# Substitutions in a minibinder against rubrerythrin

The target is bacterial rubrerythrin.

Target sequence: MRSKFNIDEIFEIAEQIERNGAKFYSDSADIVPANSPSHKLLITLAEMEIKHEAIFASMRKDIISQEKMDSIMNPYFDPDGIAGMYLKSIADGQVFDINQPLLNRNESTETILKLALDREKDSIIFYLSIKEAISENLIQKNIDIIIKEEMSHIAYITSVLYNNTKR

Starting binder sequence: MEIPDEEIADLSPHLQEVARDLFRKGQKYQREHGITDPVEILFVNFEIAKELAKENGLSNVDKVNVAQTVVLVFIANQ

Predicted complex (target, then binder):
């Protein structure tokens, strides 16, 4: 498995993660009841993921324009192998997230929200690893903003998930 | 109170002990500071988990898994 990545590759992966997340939230919103708190949350989360993709794209553009491409990731950067699996998917002619189990019209709101929690967790783990691997202060600050927003997503998803059952 | 054993059963025995420590410290901090907002609960407990991760040599995967497990229990019990 590949354990060495440049910053351009890392931000490309981050952009794809956010793009896939936006699609997941948008598709999920079409499945849950239209007037539900879950629907409103999922639409909002989709919009936030689109903003995060734009932030990563902007940072990537700035890195390329300043020729700061020489980042050496340590061998423990990719603890879940997410970056390695993404690059392997591209090399095999596949889209990384397209082969995840498809949401069907029968998925419960509870299942969708639990899947959302897993996606938020995986994003936070990856972005923490990026932040620890990159020493540039402005990049770290922007990644911190995104991580904090992803953390707030977990709190909101959890609150909606458990308000649907009992207090 | 103590975190229910079933909530941490999927963690290794070492991580279960870290989760219990996090739960105890997080519960104490929340009571002392009157923290009830889910976002504040999450941020406080992730900060405590950051310190415990340093003390216990935890990876980011283990840190986030333990922190999320404990925070979900706090929010579910509101």
């Amino acid at each position: 498995m590949r354990s060495k990545f440049n910053i351009d590759e890392i931000f490309e992966i981050a952009e794809q993660i956010e793009r896939n997340g936006a699609k997941f939230y948008s598709d999920s919103a079409d499945i849950v009841p239209a007037n539900s708190p879950s629907h409103k949350l999922l639409i909002t989360l989709a919009e936030m993921e689109i903003k995060h993709e734009a932030i990563f794209a902007s940072m990537r553009k700035d890195i390329i324009s300043q020729e700061k491409m020489d980042s050496i990731m340590n061998p423990y950067f990719d603890p879940d192998g997410i970056a390695g699996m993404y690059l392997k998917s591209i090399a095999d002619g596949q889209v990384f997230d397209i082969n995840q189990p498809l949401l069907n019209r029968n998925e419960s709101t509870e299942t969708i929200l639990k899947l959302a929690l897993d996606r938020e967790k995986d994003s936070i783990i990856f972005y923490l690893s990026i932040k620890e691997a990159i020493s540039e202060n402005l990049i770290q600050k922007n990644i911190d903003i995104i991580i904090k927003e992803e953390m707030s997503h977990i709190a909101y998803i959890t609150s909606v998930l458990y308000n649907n059952t009992k207090r | 109170m103590e975190i229910p054993d079933e909530e941490i059963a999927d963690l290794s025995p070492h991580l279960q002990e870290v989760a219990r420590d996090l739960f105890r410290k997080g519960q104490k901090y929340q009571r002392e500071h009157g923290i009830t907002d889910p976002v504040e609960i999450l941020f406080v407990n992730f900060e405590i988990a950051k310190e415990l991760a340093k003390e216990n040599g935890l990876s980011n995967v283990d840190k986030v898994n333990v922190a999320q497990t404990v925070v979900l229990v706090f929010i579910a019990n509101q």

All structures and binding outcomes here are computed predictions, and none comes from an experiment.

## Trial 1: V39H

What happens when histidine replaces V39 in the binder's second helix?

Result: V39H scores far below the starting design, which remains the running best. V39 rests against target S152 and Y156, whereas the variant cannot be placed reliably on the target. A larger, more polar ring may fit this spot poorly.

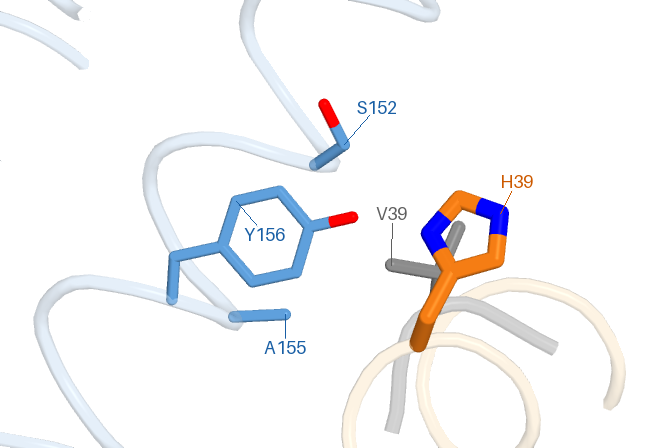
V39H, with the old side chain in gray, the new one in orange, and target S152, A155 and Y156 in blue. Dashes in these pictures mark polar contacts in a single prediction; the discussion ignores those that don't recur across predictions.

## Trial 2: V39G

How does glycine fare at the same position?

Result: V39G is predicted to impair binding severely and is dropped. No dependable bound structure emerges. Glycine has no side chain to lay against target S152 and Y156, and it may also loosen the helix.

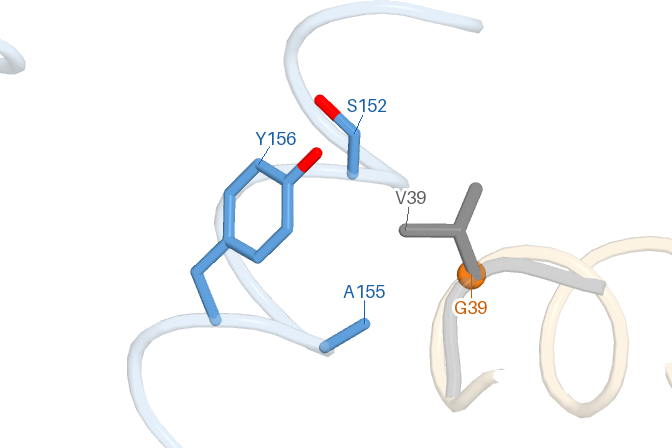
V39G, overlaid on the earlier design's pose, with target S152, A155 and Y156.

## Trial 3: K50E+N60H

What follows from pairing glutamate at binder position 50, in helix 2, with histidine at 60, in helix 3?

Result: The pair scores above the starting design and becomes the running best. H60 keeps the hydrogen bond that N60 makes to target E132 and adds packing against target L128. Position 50 has no consistent target contact before or after. The histidine ring is a plausible source of the gain, but neither substitution is tested alone.

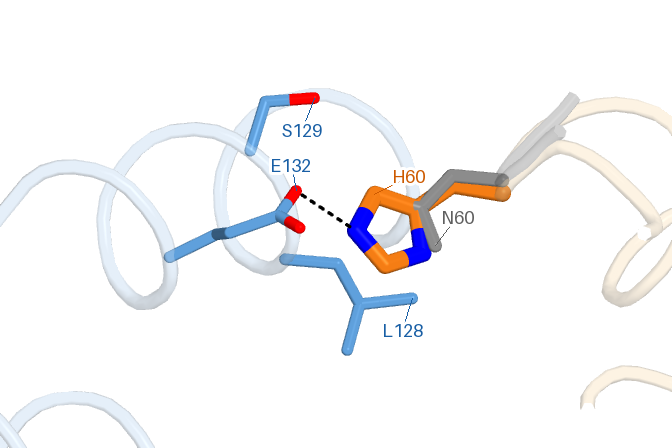
N60H beside target L128, S129 and E132.

## Trial 4: F46L

What does exchanging phenylalanine for leucine do at position 46 of binder helix 2?

Result: F46L scores far below the running best and is set aside. F46 lies against target M151, and with leucine the binder's placement becomes uncertain. Aromatic rings often pair well with methionine, so the smaller leucine may be a poorer partner.

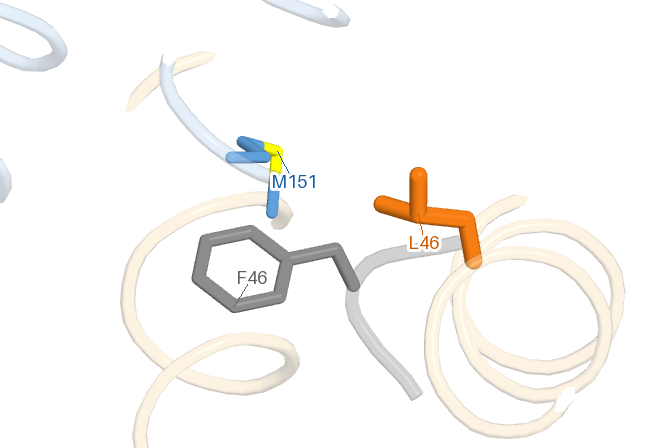
F46L beside target M151.

## Trial 5: A76F

How does the design respond when A76, in binder helix 3, becomes phenylalanine?

Result: Predicted binding is greatly impaired, so alanine stays. A76 sits against target Y162, while the variant has no trustworthy bound arrangement. The helix may approach the target too closely here to take a ring easily.

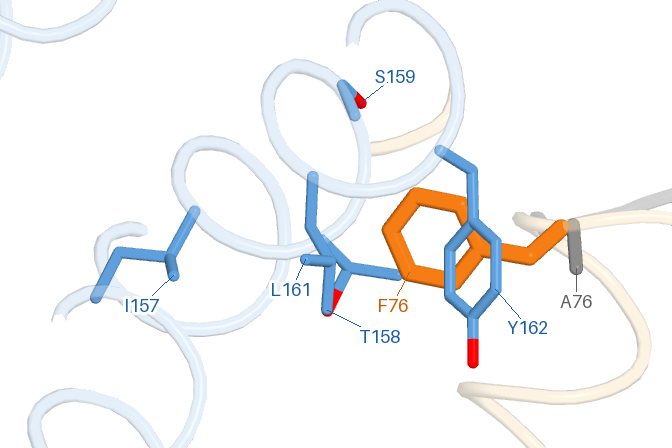
A76F, superimposed on the earlier design's pose, with target residues including T158, L161 and Y162.

## Trial 6: V39Y

What does tyrosine do at binder position 39?

Result: V39Y scores far below the running best and is discarded. Valine's packing against target S152 and Y156 again gives way to an uncertain complex. With two larger residues and a smaller one all faring badly, the site seems to favor a compact nonpolar side chain.

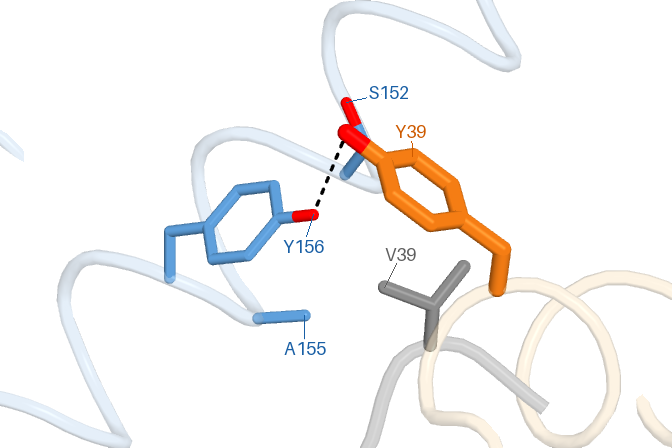
V39Y near target S152, A155 and Y156.

## Trial 7: V61R

What is the effect of a positive charge at position 61 of binder helix 3?

Result: V61R is predicted to improve binding and joins the running best. Valine touches target I125; arginine preserves that contact and adds a salt bridge to target D122. Its long stem probably supplies the packing while its charged tip reaches the acid. Elsewhere, binder N65 and Q68 gain packing against target K121 and I154, respectively.

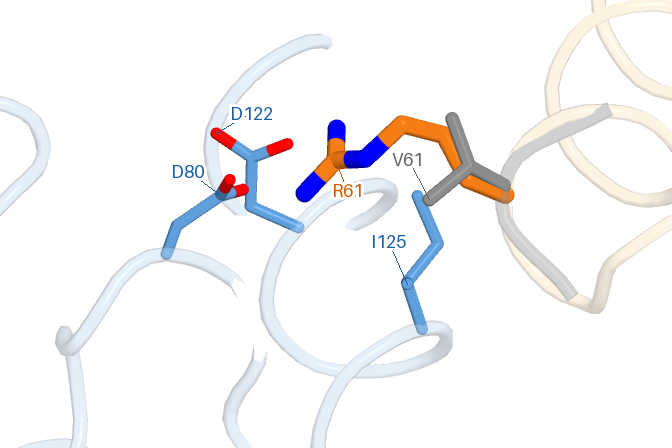
V61R with target D80, D122 and I125.

## Trial 8: L42F

How does phenylalanine compare with leucine at position 42 of binder helix 2?

Result: L42F scores below the running best and is not kept. Leucine contacts target M151, I154 and A155. Phenylalanine retains M151 and I154 but loses A155, although binder V39 gains contact with target S152. The rigid ring may follow this surface less well.

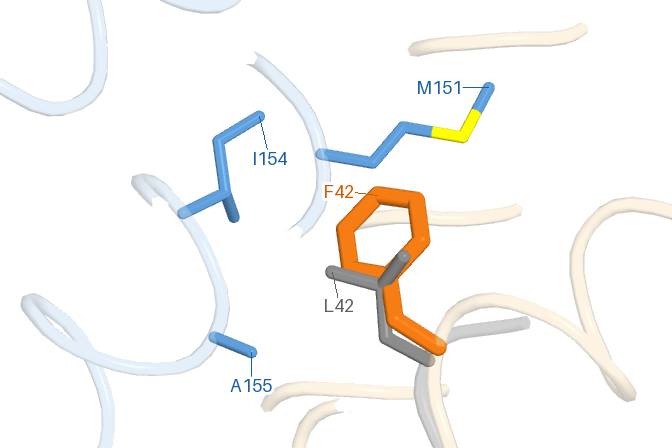
L42F with target M151, I154 and A155.

## Trial 9: Q78M

What happens when the binder's terminal loop residue, Q78, becomes methionine?

Result: Predicted binding is essentially unchanged, and the running best keeps Q78. Both side chains only graze target K166, which probably leaves their difference in polarity little to act on.

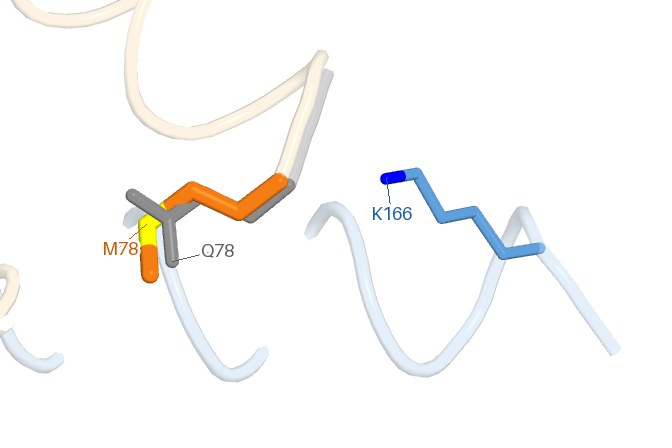
Q78M next to target K166.

## Trial 10: A76F

How does A76F fare now that the binder carries R61?

Result: It scores below the running best, and A76 is retained. This time the ring has a defined place, touching target T158 and L161 as well as alanine's partner, Y162. These added contacts do not explain the decline, though crowding could account for both A76F outcomes.

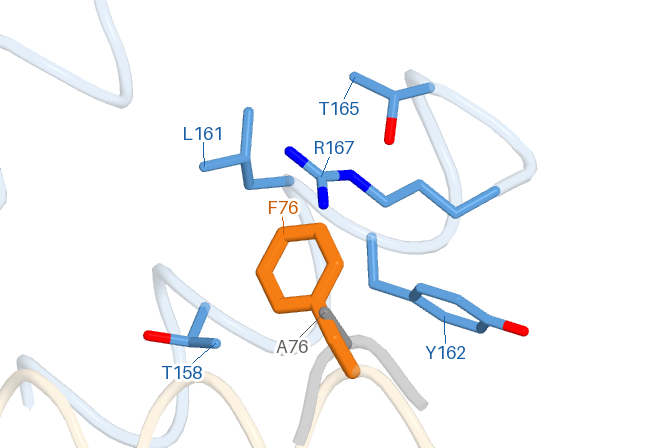
A76F among target residues including T158, L161 and Y162.

## Trial 11: R61I+I75F

What comes of placing isoleucine at 61 and phenylalanine at 75, both in binder helix 3?

Result: The pair is predicted to impair binding sharply and is dropped. In the running best, R61 forms a salt bridge to target D122 and leans on I125, while binder I75 meets target A155 and T158. The variant finds no reliable position. Lost charge, added bulk or both could be responsible.

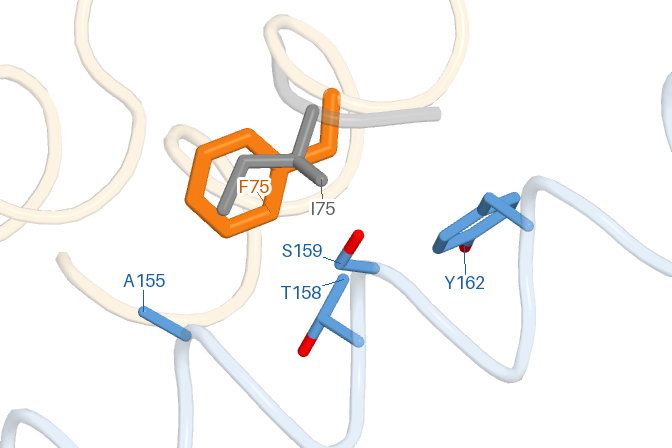
I75F with target A155, T158, S159 and Y162.

## Trial 12: R61P+I75F

What if proline at binder position 61 accompanies I75F?

Result: This pair scores far below the running best, which keeps R61 and I75. The complex is too uncertain for new contacts to be read. Proline cannot form the salt bridge to target D122 and may disturb the helix, but I75F is shared with the previous trial, so the cause remains unresolved.

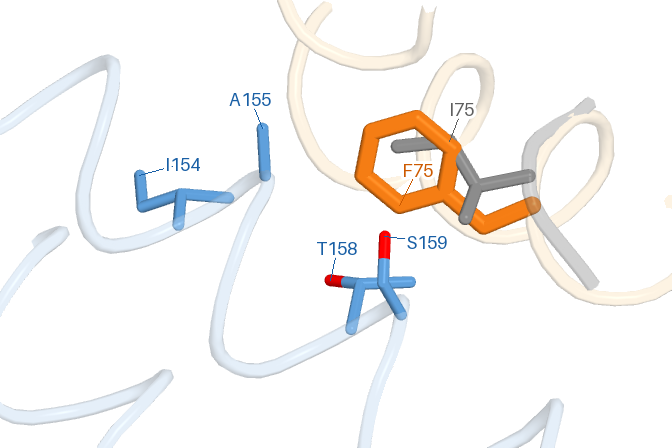
I75F, overlaid on the earlier design's pose, with target I154, A155, T158 and S159.

## Trial 13: L72Q

What does polar glutamine do in place of L72 in binder helix 3?

Result: L72Q scores above the running best and is carried forward. Leucine lies against target L117 and T158, whereas glutamine packs against target Y162 and forms a hydrogen bond to it. The new interaction appears to outweigh lost packing, including that of binder Q68 against target I154 and binder I75 against target A155.

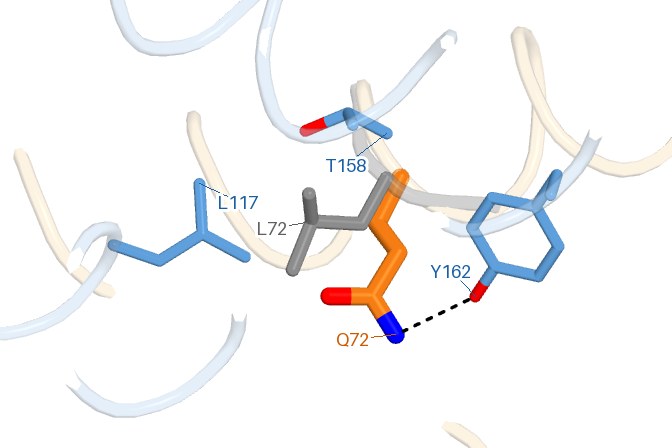
L72Q with target L117, T158 and Y162.

## Trial 14: Q72L+Q78Y

What happens when binder position 72 returns to leucine and position 78 becomes tyrosine?

Result: The combination is predicted to impair binding, so both glutamines stay. L72 touches target T158 but gives up the hydrogen bond and packing with target Y162. Y78 merely brushes target K166, while Q78 has no lasting contact in the running best. Given trial 13, the reversal at 72 is the likelier cause.

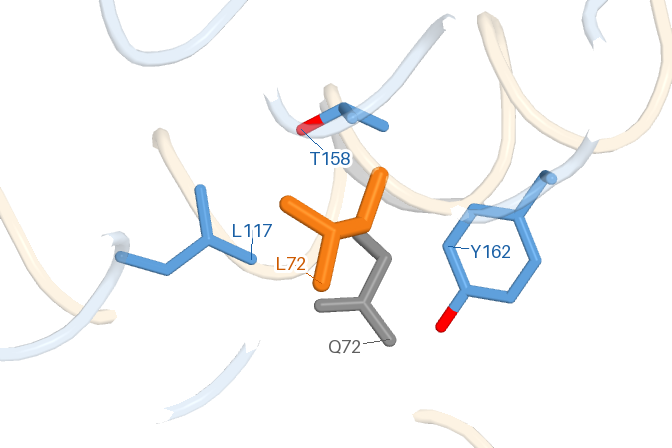
Q72L with target L117, T158 and Y162.

## Trial 15: R61W

How does tryptophan compare with arginine at binder position 61?

Result: R61W scores far below the running best and is discarded. At this stage arginine forms salt bridges to target D80 and D122 and packs against I125; tryptophan keeps only the packing. Binder H60 and I75 gain packing against target E132 and A155, respectively, without making up the difference. This suggests that charge matters more here than bulk.

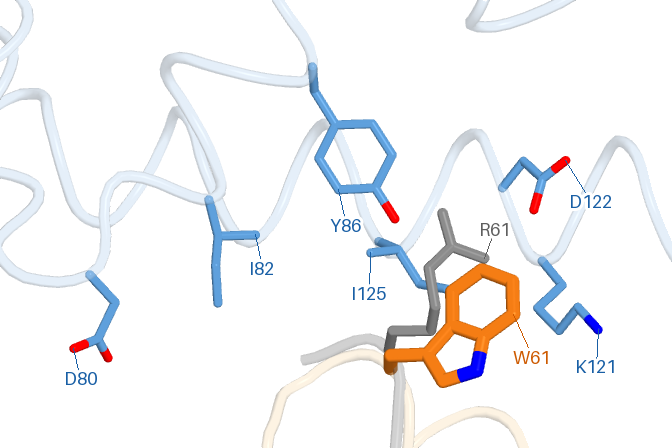
R61W among target residues including D80, D122 and I125.

## Trial 16: L42A+Q68Y

What results from a smaller residue at 42 in binder helix 2 and a larger one at 68 in helix 3?

Result: Together they are predicted to improve binding, and the variant becomes the running best. L42 packs against target M151, I154 and A155, whereas A42 only skims M151 and A155. Meanwhile, Y68 turns glutamine's glancing contacts with target L117, K121 and I154 into real packing. Alanine may leave room for the ring near I154, though neither substitution is isolated.

Binder V39 also gains contact with target S152, and binder V64 with target I124. Binder Q72 leaves target Y162 and forms its hydrogen bond with target T158 instead.

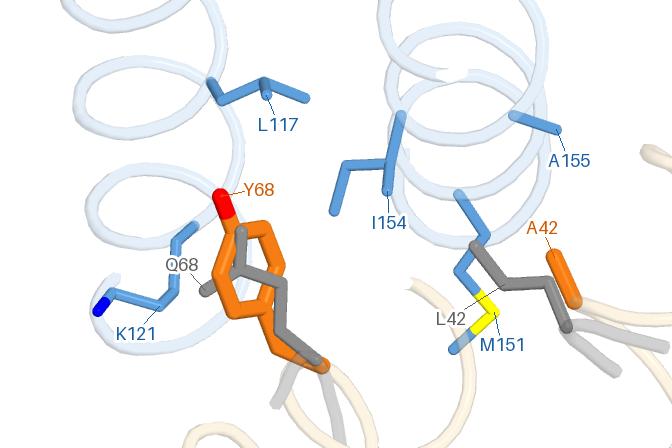
L42A+Q68Y with target L117, K121, M151, I154 and A155.

## Trial 17: F46L

How does F46L fare in a binder that now includes A42 and Y68?

Result: It scores below the running best, so F46 stays. Unlike in trial 4, leucine has a defined contact, resting against target M151 as phenylalanine does. The contacts alone do not explain the loss, but both trials fit a preference for a broad aromatic face beside methionine.

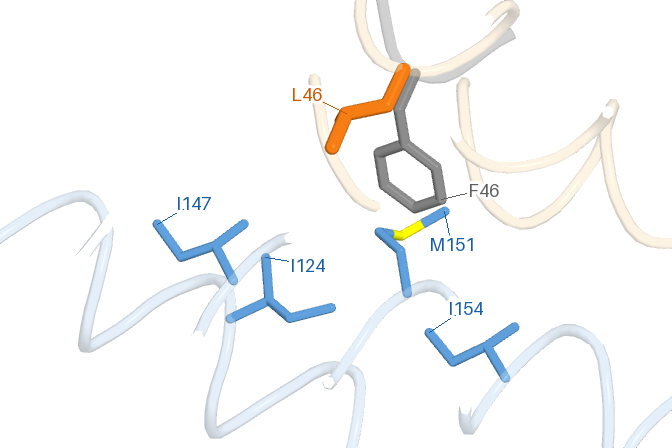
F46L with target I124, I147, M151 and I154.

## The final design

The overall best is the design from trial 16. It carries L42A+K50E+N60H+V61R+Q68Y+L72Q, scores far above the starting design, and has a confidently predicted interface.

Final binder sequence: MEIPDEEIADLSPHLQEVARDLFRKGQKYQREHGITDPVEIAFVNFEIAEELAKENGLSHRDKVNVAYTVVQVFIANQ

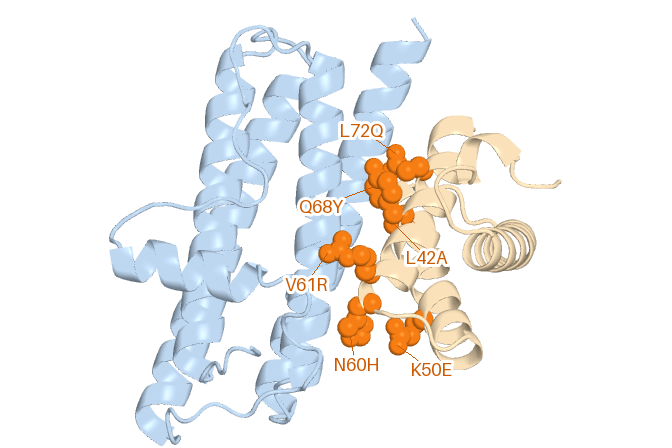
The whole final complex, with the target in pale blue, the binder in pale orange, and side chains that differ from the start as orange spheres.

## What this target wants from a binder

On binder helix 2, the predictions favor nonpolar side chains of particular sizes: compact V39 against target S152 and Y156, and aromatic F46 against target M151. Binder F43, which is never varied, adds packing against target K148 and M151. Alanine at 42 is favored in combination with Y68, whose ring reaches from helix 3 to target L117, K121 and I154.

On helix 3, the predictions favor polar groups that also pack. Binder R61 offers a positive charge to target D80 or D122 (D80 in the final model) while lying against I125. Binder H60, introduced alongside K50E, forms a hydrogen bond to target E132 and touches L128. Binder Q72 supplies a hydrogen bond that leucine cannot, ending up at target T158. Nearby, small A76 suits target Y162, and binder I75 covers target A155, T158 and S159.

Binder V64 packs against target K121, I124 and I125, and binder N65 forms a hydrogen bond to K121, although no alternatives are tried for either. Binder Q78 reaches target K166 through its backbone, and its side chain seems to matter little.

The predictions disfavor glycine, histidine or tyrosine at binder position 39, phenylalanine at 42 or 76, leucine at 46 or 72, and loss of the charge at 61. I75F is suspect, but appears only together with that loss of charge. Extra contact is not enough by itself: F76 touches more of the target than A76 and still scores below it.